Substitutions in a nanobody against an anti-sigma factor antagonist

The nanobody covers a mostly helical surface of its target, an anti-sigma factor antagonist from Paenibacillaceae. Isoleucine, leucine and valine side chains make much of this surface hydrophobic, with lysines, tyrosines and a short loop offering polar groups.

The target sequence is: MNQEKKFNIYKEVMAEEIVIYLSGELDLSVAPEMRSDLEPFINQTKRALTLNLKDLKYIDSTGIGILVSILKTRDALKAPFGVEEIPPKIKRLFDITGISQYICPLEGSSERKEEII

The starting nanobody sequence is: QVQLQESGGGLVQPGGSLRLSCAASGFTISEAALSWVRQAPGEGREWVSFIWIEFDLTYYADSVKGRFTIARDNVKNTLYLLMDSLKSDDTAVYYCAKVSLDIRDDDFFYWGQGTQVTVSS

This is the structural model for those sequences.
């Protein structure tokens, strides 16, 4: 029986950048896979690391915890880290937790009061 | 059922201090993600601070960083917001909210009733 993957990681490795595309549902059941797949890229400082969340459909506290762990590791290594194409509902979750100030550089944007409803 | 009750607001002069309390029932704050949010007259809601006690994560809005401190008492199941060096633009209704960390929920917040903080001479 052919089962469709719940969660998928696609890696685009370039000379100075790694872009990692996360799609599907990021929760406890796929956390070991995500940690294992991303570990070699998180700890390297040769390349900038970018997570692309365009096709991420779901994230819970486990998924958010993994992202915070990556952010802390990259900050400790003084290595470039970014997150792009964040879906609106996930962006709201990042905003209400304050995580946005650490993973979404706000170049050209201003601090705004946002509706948190 | 989740319930949050804020208290400790009042009238204070600029430069003054207040401690807000948020008594929680229906859940254990040591296992929760919680926010303080405020709403000034005629404005939208502004995120103030966030704590995710299980992971020892605490964040503050730039507008309050260095002046406000979020704290907790697990025995009383109560969250606090310690506000120092208050300014007139801190005047707002302050809400404590339990944050749902599941994007499938339509509502991310379980709100308290709010407590008024007024900073004026």
């Amino acid at each position: 029986m052919n089962q469709e993957k719940k969660f998928n990681i696609y890696k685009e490795v370039m000379a100075e950048e790694i872009v990692i595309y996360l799609s599907g549902e990021l929760d406890l059941s796929v956390a070991p896979e995500m940690r294992s797949d991303l570990e070699p890229f998180i700890n390297q400082t040769k390349r900038a690391l970018t997570l692309n969340l365009k096709d991420l459909k779901y994230i819970d506290s486990t998924g958010i915890g993994i992202l915070v762990s990556i952010l802390k590791t990259r900050d400790a290594l003084k290595a470039p880290f970014g997150v792009e194409e964040i879906p609106p509902k996930i962006k709201r979750l990042f905003d209400i937790t304050g995580i946005s100030q650490y993973i979404c550089p706000l170049e050209g944007s201003s601090e705004r009061k946002e509706e948190i409803i | 059922q989740v319930q949050l009750q804020e208290s400790g607001g009042g009238l204070v002069q600029p430069g003054g201090s207040l401690r807000l309390s948020c008594a929680a029932s229906g859940f254990t704050i040591s296992e929760a993600a919680l926010s303080w949010v405020r709403q000034a007259p005629g404005e939208g809601r502004e995120w103030v601070s966030f704590i995710w006690i299980e992971f020892d994560l605490t964040y503050y809005a730039d507008s309050v960083k260095g002046r406000f401190t979020i704290a907790r008492d697990n025995v009383k199941n109560t969250l606090y917001l310690l506000m120092d060096s208050l300014k007139s633009d801190d005047t707002a209704v302050y809400y404590c909210a339990k944050v749902s960390l599941d994007i499938r929920d339509d509502d991310f917040f379980y709100w308290g009733q709010g407590t008024q903080v007024t900073v004026s001479s």

Numbering runs sequentially along each chain, without an antibody scheme. At the start, the nanobody's third binding loop, CDR3, lies against target residues including Tyr58, Ile59, Lys89 and Leu93. CDR2 covers Ile64, Val68 and Tyr102, and the framework residue Trp47 rests on the target from Ile96 to Gly98. All structures here are predicted, and each effect comes from comparing modelled interfaces, with nothing measured. Each mutant is made from, and judged against, the parent sequence, meaning the best design so far.

Changing leucine 57 to histidine in CDR2 lowers predicted affinity. Leu57 rests against the target's Val68, whereas the mutant cannot be placed on the target with confidence. A polar ring is plausibly a poorer partner for valine than an aliphatic side chain is.

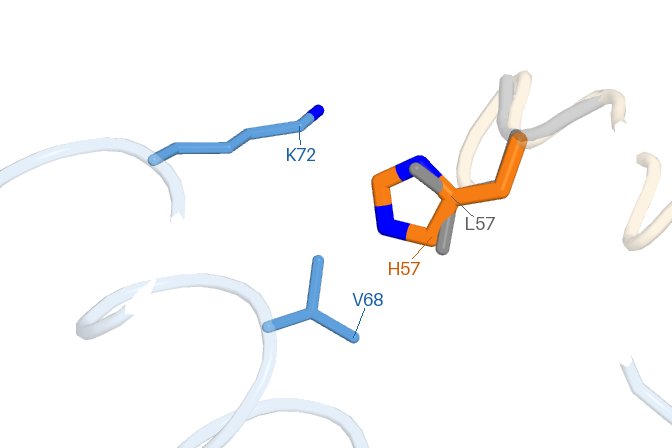
Leucine 57 to histidine, overlaid on the parent's pose near target Val68 and Lys72, with the old side chain gray, the new one orange and target residues blue. These views use one predicted model apiece and draw its polar contacts as dashes; only those that persist from model to model count as bonds in the text.

With aspartate 102 to leucine in CDR3, predicted binding is weaker. Asp102 lies against the target's Tyr58, and the mutant has no reliable pose. Leucine might seem a natural neighbor for an aromatic ring, but the aspartate may help to keep this loop hydrated or in shape.

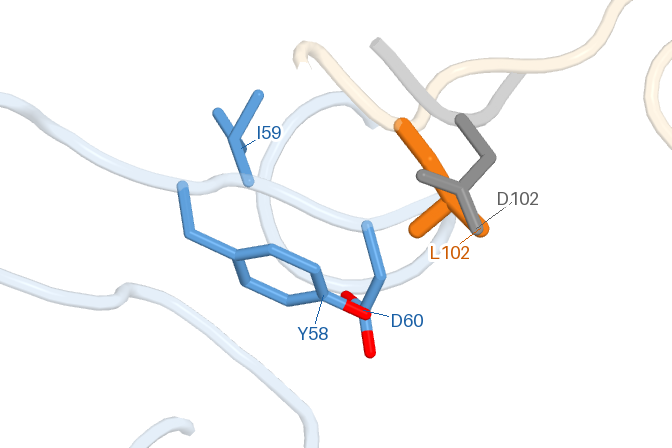
Aspartate 102 to leucine, beside target Tyr58, Ile59 and Asp60.

The substitution of isoleucine 103 to methionine in CDR3 leaves predicted affinity about the same. Ile103 touches the target's Tyr58, Ile59, Ile90 and Leu93, and its backbone hydrogen-bonds to Lys89. Methionine keeps most of these neighbors but loses Leu93 and the bond, and nanobody Ser35 and Tyr60 lose hydrogen bonds too. One hydrophobic side chain apparently substitutes adequately for another, and the parent sequence stays.

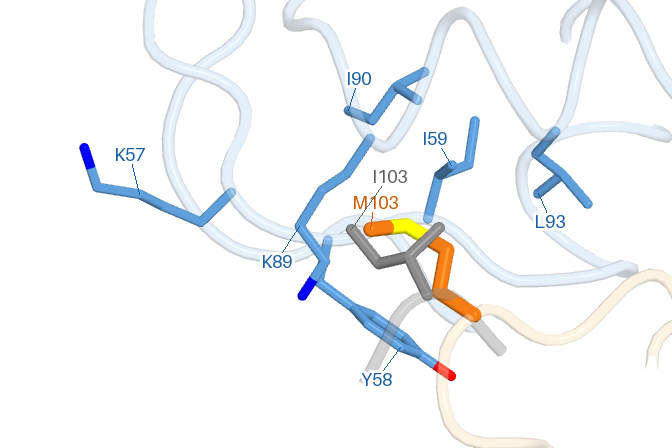
Isoleucine 103 to methionine, among target Tyr58, Ile59, Lys89, Ile90 and Leu93.

Mutating tyrosine 59 to arginine in CDR2 has a neutral predicted effect and is not carried forward. Both side chains lean on the target's Tyr102, which suggests that arginine's long stem and flat tip can stand in for a ring. Elsewhere, the nanobody backbone gains a hydrogen bond to target Lys72 and loses one to Gln101.

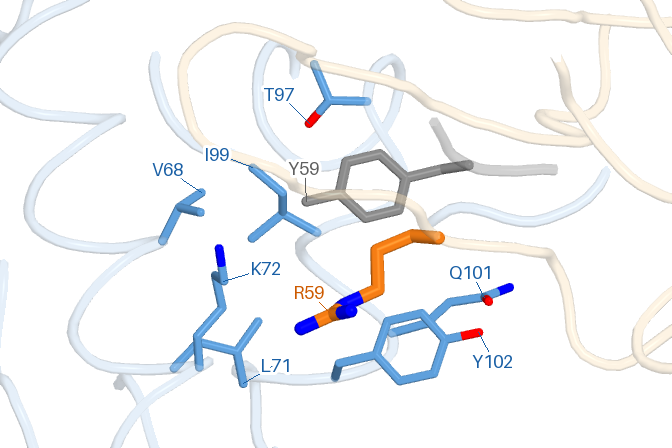
Tyrosine 59 to arginine, with target residues including Ile99, Gln101 and Tyr102.

For aspartate 105 to glutamate in CDR3, predicted binding is essentially unchanged, so aspartate stays. The backbone of Asp105 hydrogen-bonds to the target's Lys89, while Glu105 makes no consistent contact. That bond seems dispensable here, or is offset by a new contact between nanobody Val37 and target Ile117.

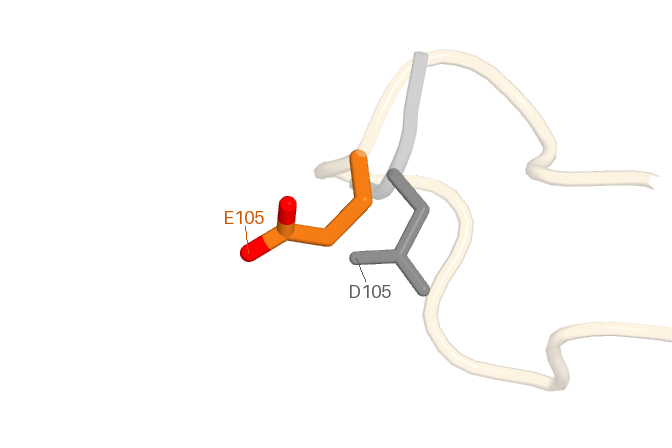
Aspartate 105 to glutamate, with no target residue near enough to draw.

Changing serine 35 to tryptophan in CDR1 decreases predicted affinity. The small serine hydrogen-bonds to the backbone of target Ile96, and the mutant yields no trustworthy complex. The likely explanation is that a bulky indole both removes the hydroxyl and crowds a place where the proteins approach closely.

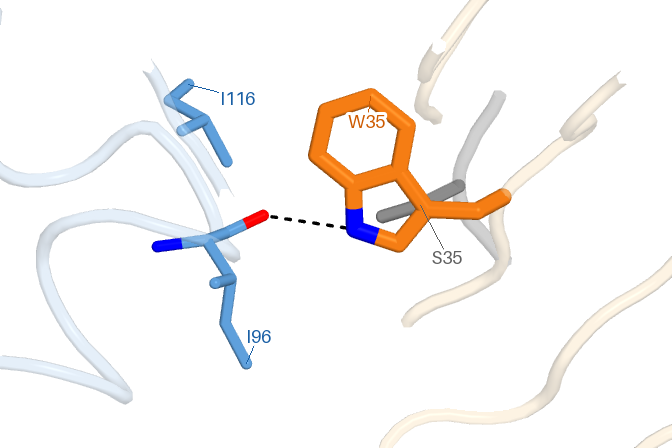
Serine 35 to tryptophan, near target Ile96 and Ile116.

With phenylalanine 50 to asparagine in CDR2, predicted affinity holds level. Asn50 preserves the ring's contact with target Thr97 and adds a hydrogen bond to the backbone of Ile96. The pose shifts, bringing nanobody Phe55 to the target's Val68 and Lys72 while Ser35 and Tyr60 of the nanobody lose their hydrogen bonds. Gains and losses appear to cancel, and Phe50 remains.

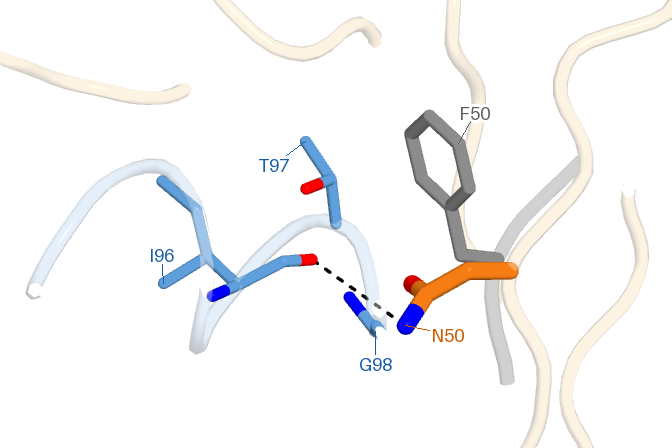
Phenylalanine 50 to asparagine, beside target Ile96, Thr97 and Gly98.

Taking isoleucine 103 to tryptophan has a negative predicted effect. Isoleucine fits between the target's Tyr58 and Ile59 on one side and Ile90 and Leu93 on the other. With tryptophan the placement of the nanobody becomes uncertain. A site that accepts flexible methionine probably lacks room for a rigid double ring.

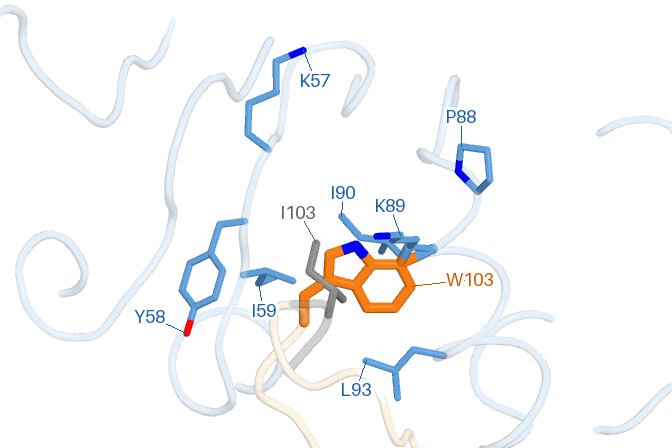
Isoleucine 103 to tryptophan, among target Tyr58, Ile59, Pro88, Lys89, Ile90 and Leu93.

Taking isoleucine 103 to threonine increases predicted affinity. Thr103 gives up some hydrophobic packing but retains the contact with target Ile90 and the backbone bond to Lys89. Both its hydroxyl and its backbone now hydrogen-bond to the backbone of target Ile59. This pairing with the target's loop seems to outweigh the lost packing and the bonds lost at nanobody Ser35 and Tyr60. The backbone of nanobody Phe55 also gains a bond to target Lys72. This mutant becomes the parent sequence.

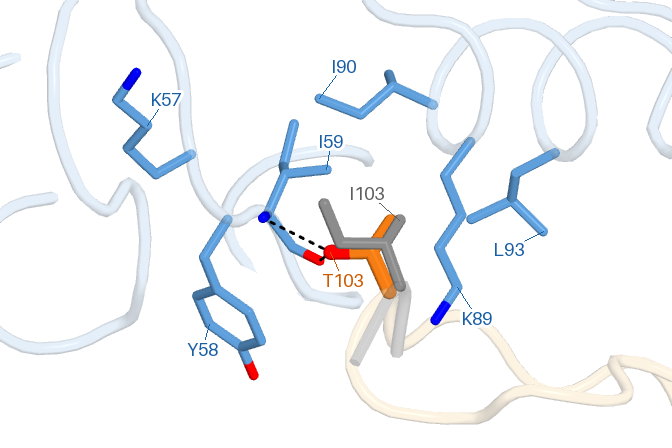
Isoleucine 103 to threonine, among target Tyr58, Ile59, Lys89, Ile90 and Leu93.

When CDR2 is changed from aspartate 56 to tryptophan, predicted binding weakens. Asp56 only grazes the target's Lys72, and tryptophan merely brushes Lys72 and Ile116. These contacts explain little, although losing a negative charge near a lysine and exposing a large ring could both be costly.

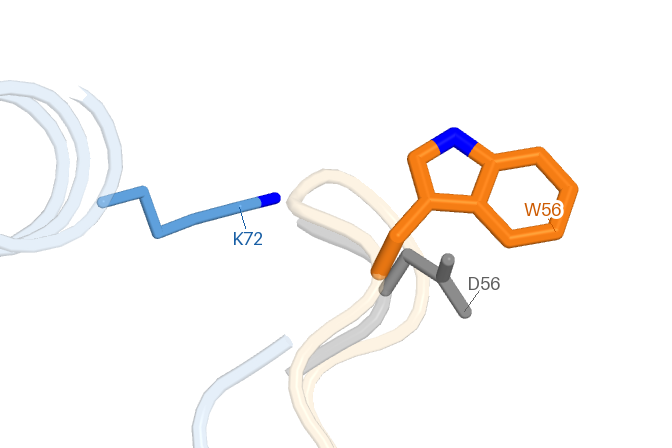
Aspartate 56 to tryptophan, near target Lys72.

Serine 100 to threonine in CDR3 makes no appreciable difference to predicted affinity. Serine has only a glancing contact with target Leu93, and threonine has no persistent one. The added methyl group seems to be tolerated, but new contacts elsewhere with the target's Lys72 and Arg92 bring no net benefit, and serine is retained.

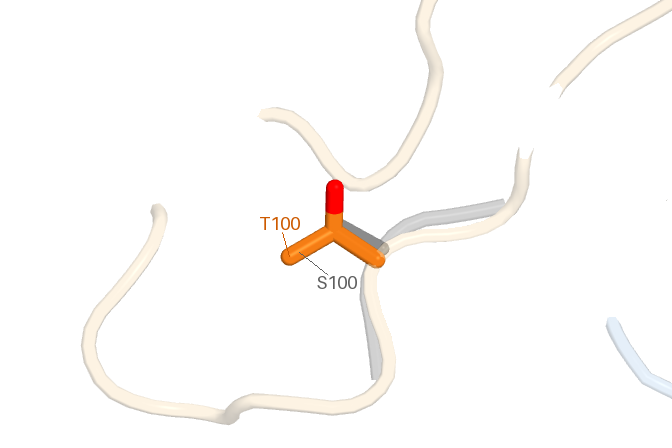
Serine 100 to threonine, with no target residue within drawing range.

After the substitution of arginine 104 to leucine in CDR3, predicted affinity is lower. Either residue lies against the target's Tyr58, and nanobody Thr103 even gains packing with target Ile59, so the contacts do not account for the loss. Arginine's charge or its compatibility with water may matter here.

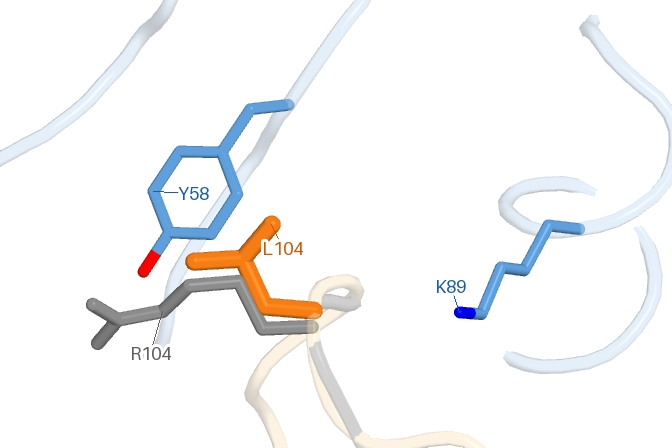
Arginine 104 to leucine, beside target Tyr58 and Lys89.

Mutating serine 100 to phenylalanine gives weaker predicted binding. Serine scarcely reaches the target's Leu93, yet with phenylalanine no dependable pose emerges. Since threonine is tolerated, the position probably has room only for small side chains, and a ring may distort CDR3.

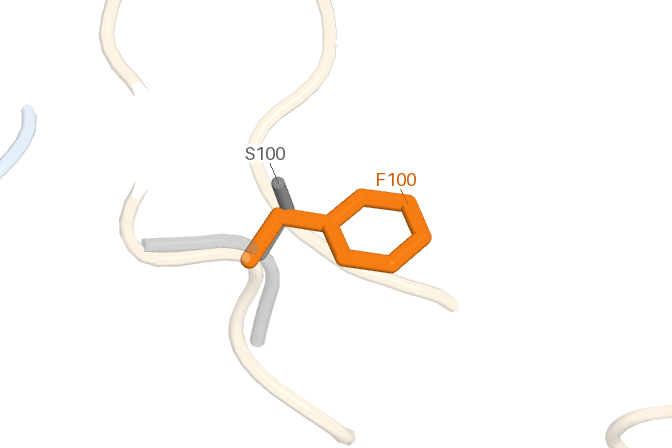
Serine 100 to phenylalanine, with no target residue close enough to show.

For leucine 101 to threonine in CDR3, the predicted effect is negative. Leu101 nestles against the target's Ser61, Ile64 and Leu93 and shares a backbone-to-backbone hydrogen bond with Ser61. Threonine only skims this area and loses the bond. The longer hydrophobic side chain may be what seats the loop closely enough for the backbones to pair.

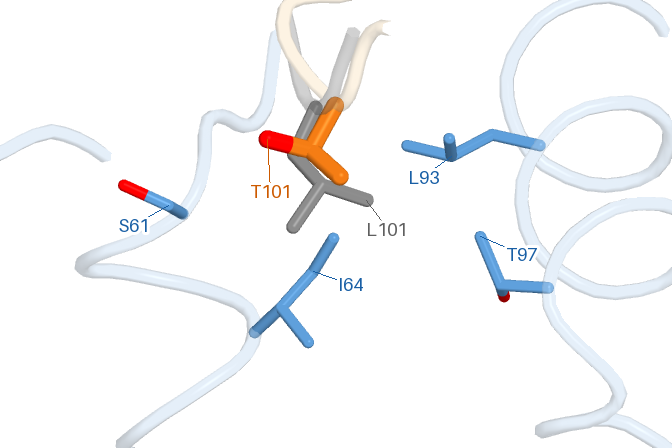
Leucine 101 to threonine, among target Ser61, Ile64, Leu93 and Thr97.

With phenylalanine 109 to threonine in CDR3, predicted binding is stronger. Phe109 presses against the target's Ile96 and Ile117, whereas threonine hardly touches Ile96. Elsewhere, hydrogen bonds form from nanobody Ser35 and Tyr59 to the backbones of target Ile96 and Thr97, respectively, and from the backbone of nanobody Tyr60 to target Gln101. Nanobody Phe55 loses its hold on target Gly65 and Lys72, and Leu101 draws away from target Ile64. Removing the ring perhaps lets the nanobody settle more favorably around Ile96. Thr109 joins Thr103 in the parent sequence.

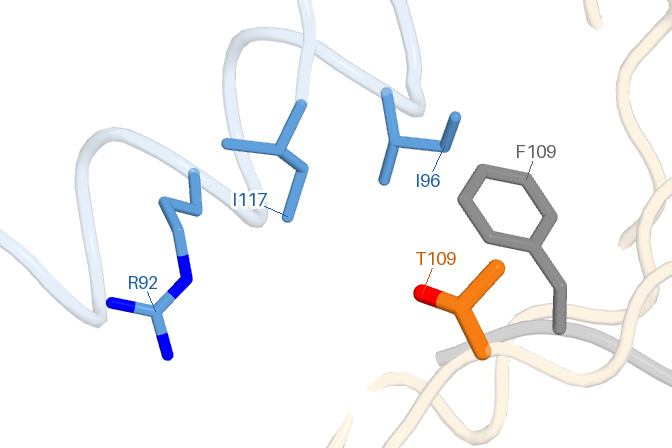
Phenylalanine 109 to threonine, near target Arg92, Ile96 and Ile117.

Changing threonine 103 to glutamate decreases predicted affinity sharply. The hydrogen bonds to the target's Ile59 and Lys89 disappear, along with packing against Lys89, Ile90 and Leu93, leaving glutamate touching Tyr58. Nearby, nanobody Leu101 and Asp105 lose their backbone bonds. Although a lysine is close, this largely hydrophobic site appears to accept a small hydroxyl far more readily than a charged group.

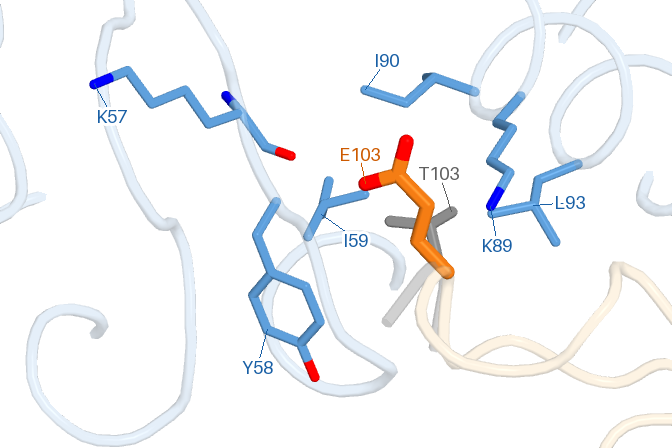
Threonine 103 to glutamate, among target Tyr58, Ile59, Lys89, Ile90 and Leu93.

Phenylalanine 50 to leucine makes predicted binding much weaker. The ring sits on the target's Thr97, and the mutant cannot be positioned reliably. Asparagine is tolerated here in an earlier parent sequence, so a ring is not always required. Leucine may fall short because it offers neither a flat face nor a compensating hydrogen bond.

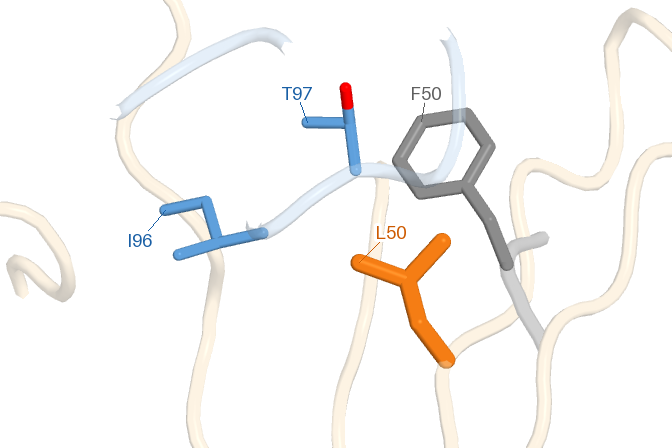
Phenylalanine 50 to leucine, beside target Ile96 and Thr97.

When leucine 101 to threonine is made in the parent sequence carrying Thr109, predicted affinity is far lower. Here Leu101 touches target Ser61 and pairs with its backbone, while the mutant has no well-defined pose. Leucine thus seems important even without steady packing on the target's Ile64 and Leu93, perhaps because it supports the loop's shape.

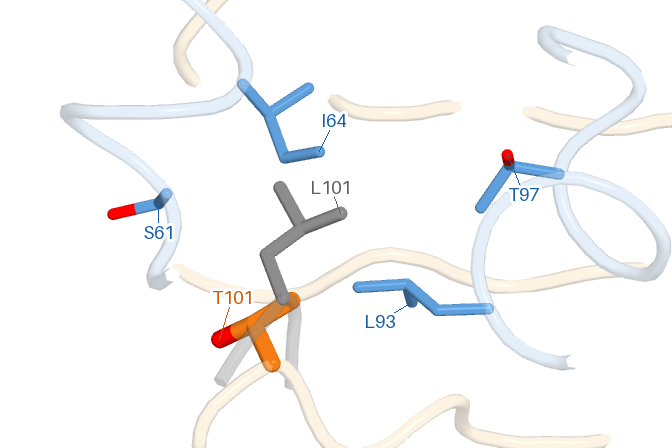
Leucine 101 to threonine, with target Ser61, Ile64, Leu93 and Thr97.

With phenylalanine 55 to glutamine in CDR2, predicted affinity is much higher. Phe55 has no lasting target contact in this parent sequence, whereas the backbone of Gln55 hydrogen-bonds to target Lys72. Nanobody Trp47 regains packing on target Ile96 and a bond to its backbone, and nanobody Tyr59 moves from the target's Thr97 and Gly98 to Ile99. Because the bond at position 55 uses the backbone, glutamine's benefit is probably indirect: a polar side chain may suit an exposed position and let CDR2 settle. The substitution is kept.

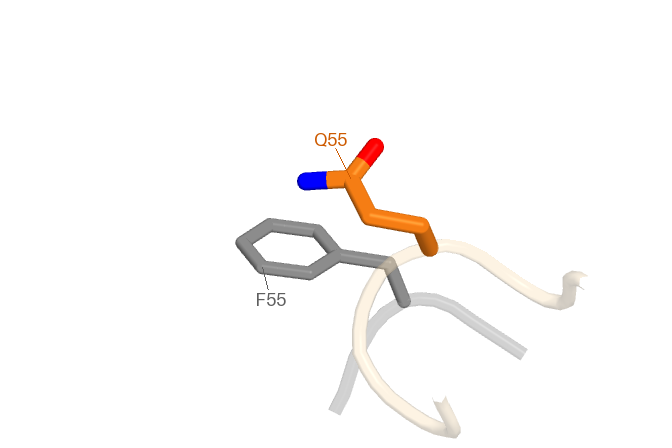
Phenylalanine 55 to glutamine, with no target residue near enough to draw.

The best design overall combines isoleucine 103 to threonine, phenylalanine 109 to threonine and phenylalanine 55 to glutamine. Its predicted binding is far stronger than that of the starting nanobody, and its interface is modelled with confidence.

The final sequence is: QVQLQESGGGLVQPGGSLRLSCAASGFTISEAALSWVRQAPGEGREWVSFIWIEQDLTYYADSVKGRFTIARDNVKNTLYLLMDSLKSDDTAVYYCAKVSLDTRDDDFTYWGQGTQVTVSS

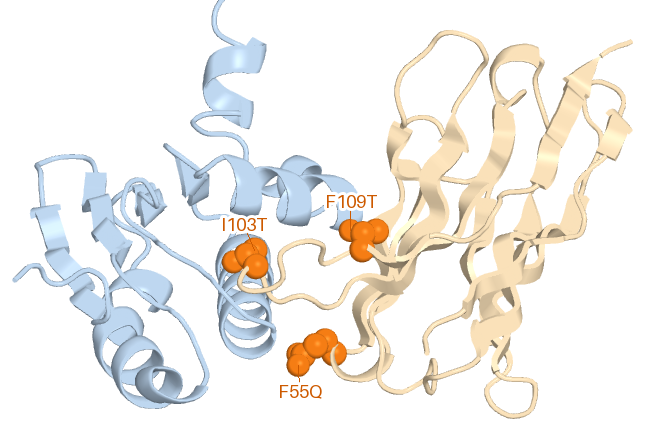
The whole final complex, with the target pale blue, the nanobody pale orange and side chains that differ from the start as orange spheres.

Against this target, the predictions favor a CDR3 that pairs with the target backbone at Ile59 and Ser61. Nanobody position 103 does best with a small, uncharged hydrogen-bonding side chain, threonine, while isoleucine and methionine are serviceable. Position 101 favors leucine, and position 100 a small residue. Asp102 and Arg104 are each preferred to leucine, and in the final model both meet the target's Asp60, the arginine through a salt bridge.

The target's stretch from Ile96 to Gly98 appears to be the other anchor, held by the nanobody's small Ser35 and aromatic Trp47 and Phe50. Alongside it, hydrophobic Leu57 suits target Val68, and either tyrosine or arginine at nanobody position 59 can cover target Tyr102. At nanobody positions 55 and 109, the predictions favor polar glutamine and threonine over phenylalanine. They disfavor large rings at 35, 56, 100 and 103, glutamate at 103, histidine at 57, threonine at 101 and leucine at 50. On this surface, the modelled gains accompany hydrogen bonds involving the backbone, and none comes from adding hydrophobic bulk.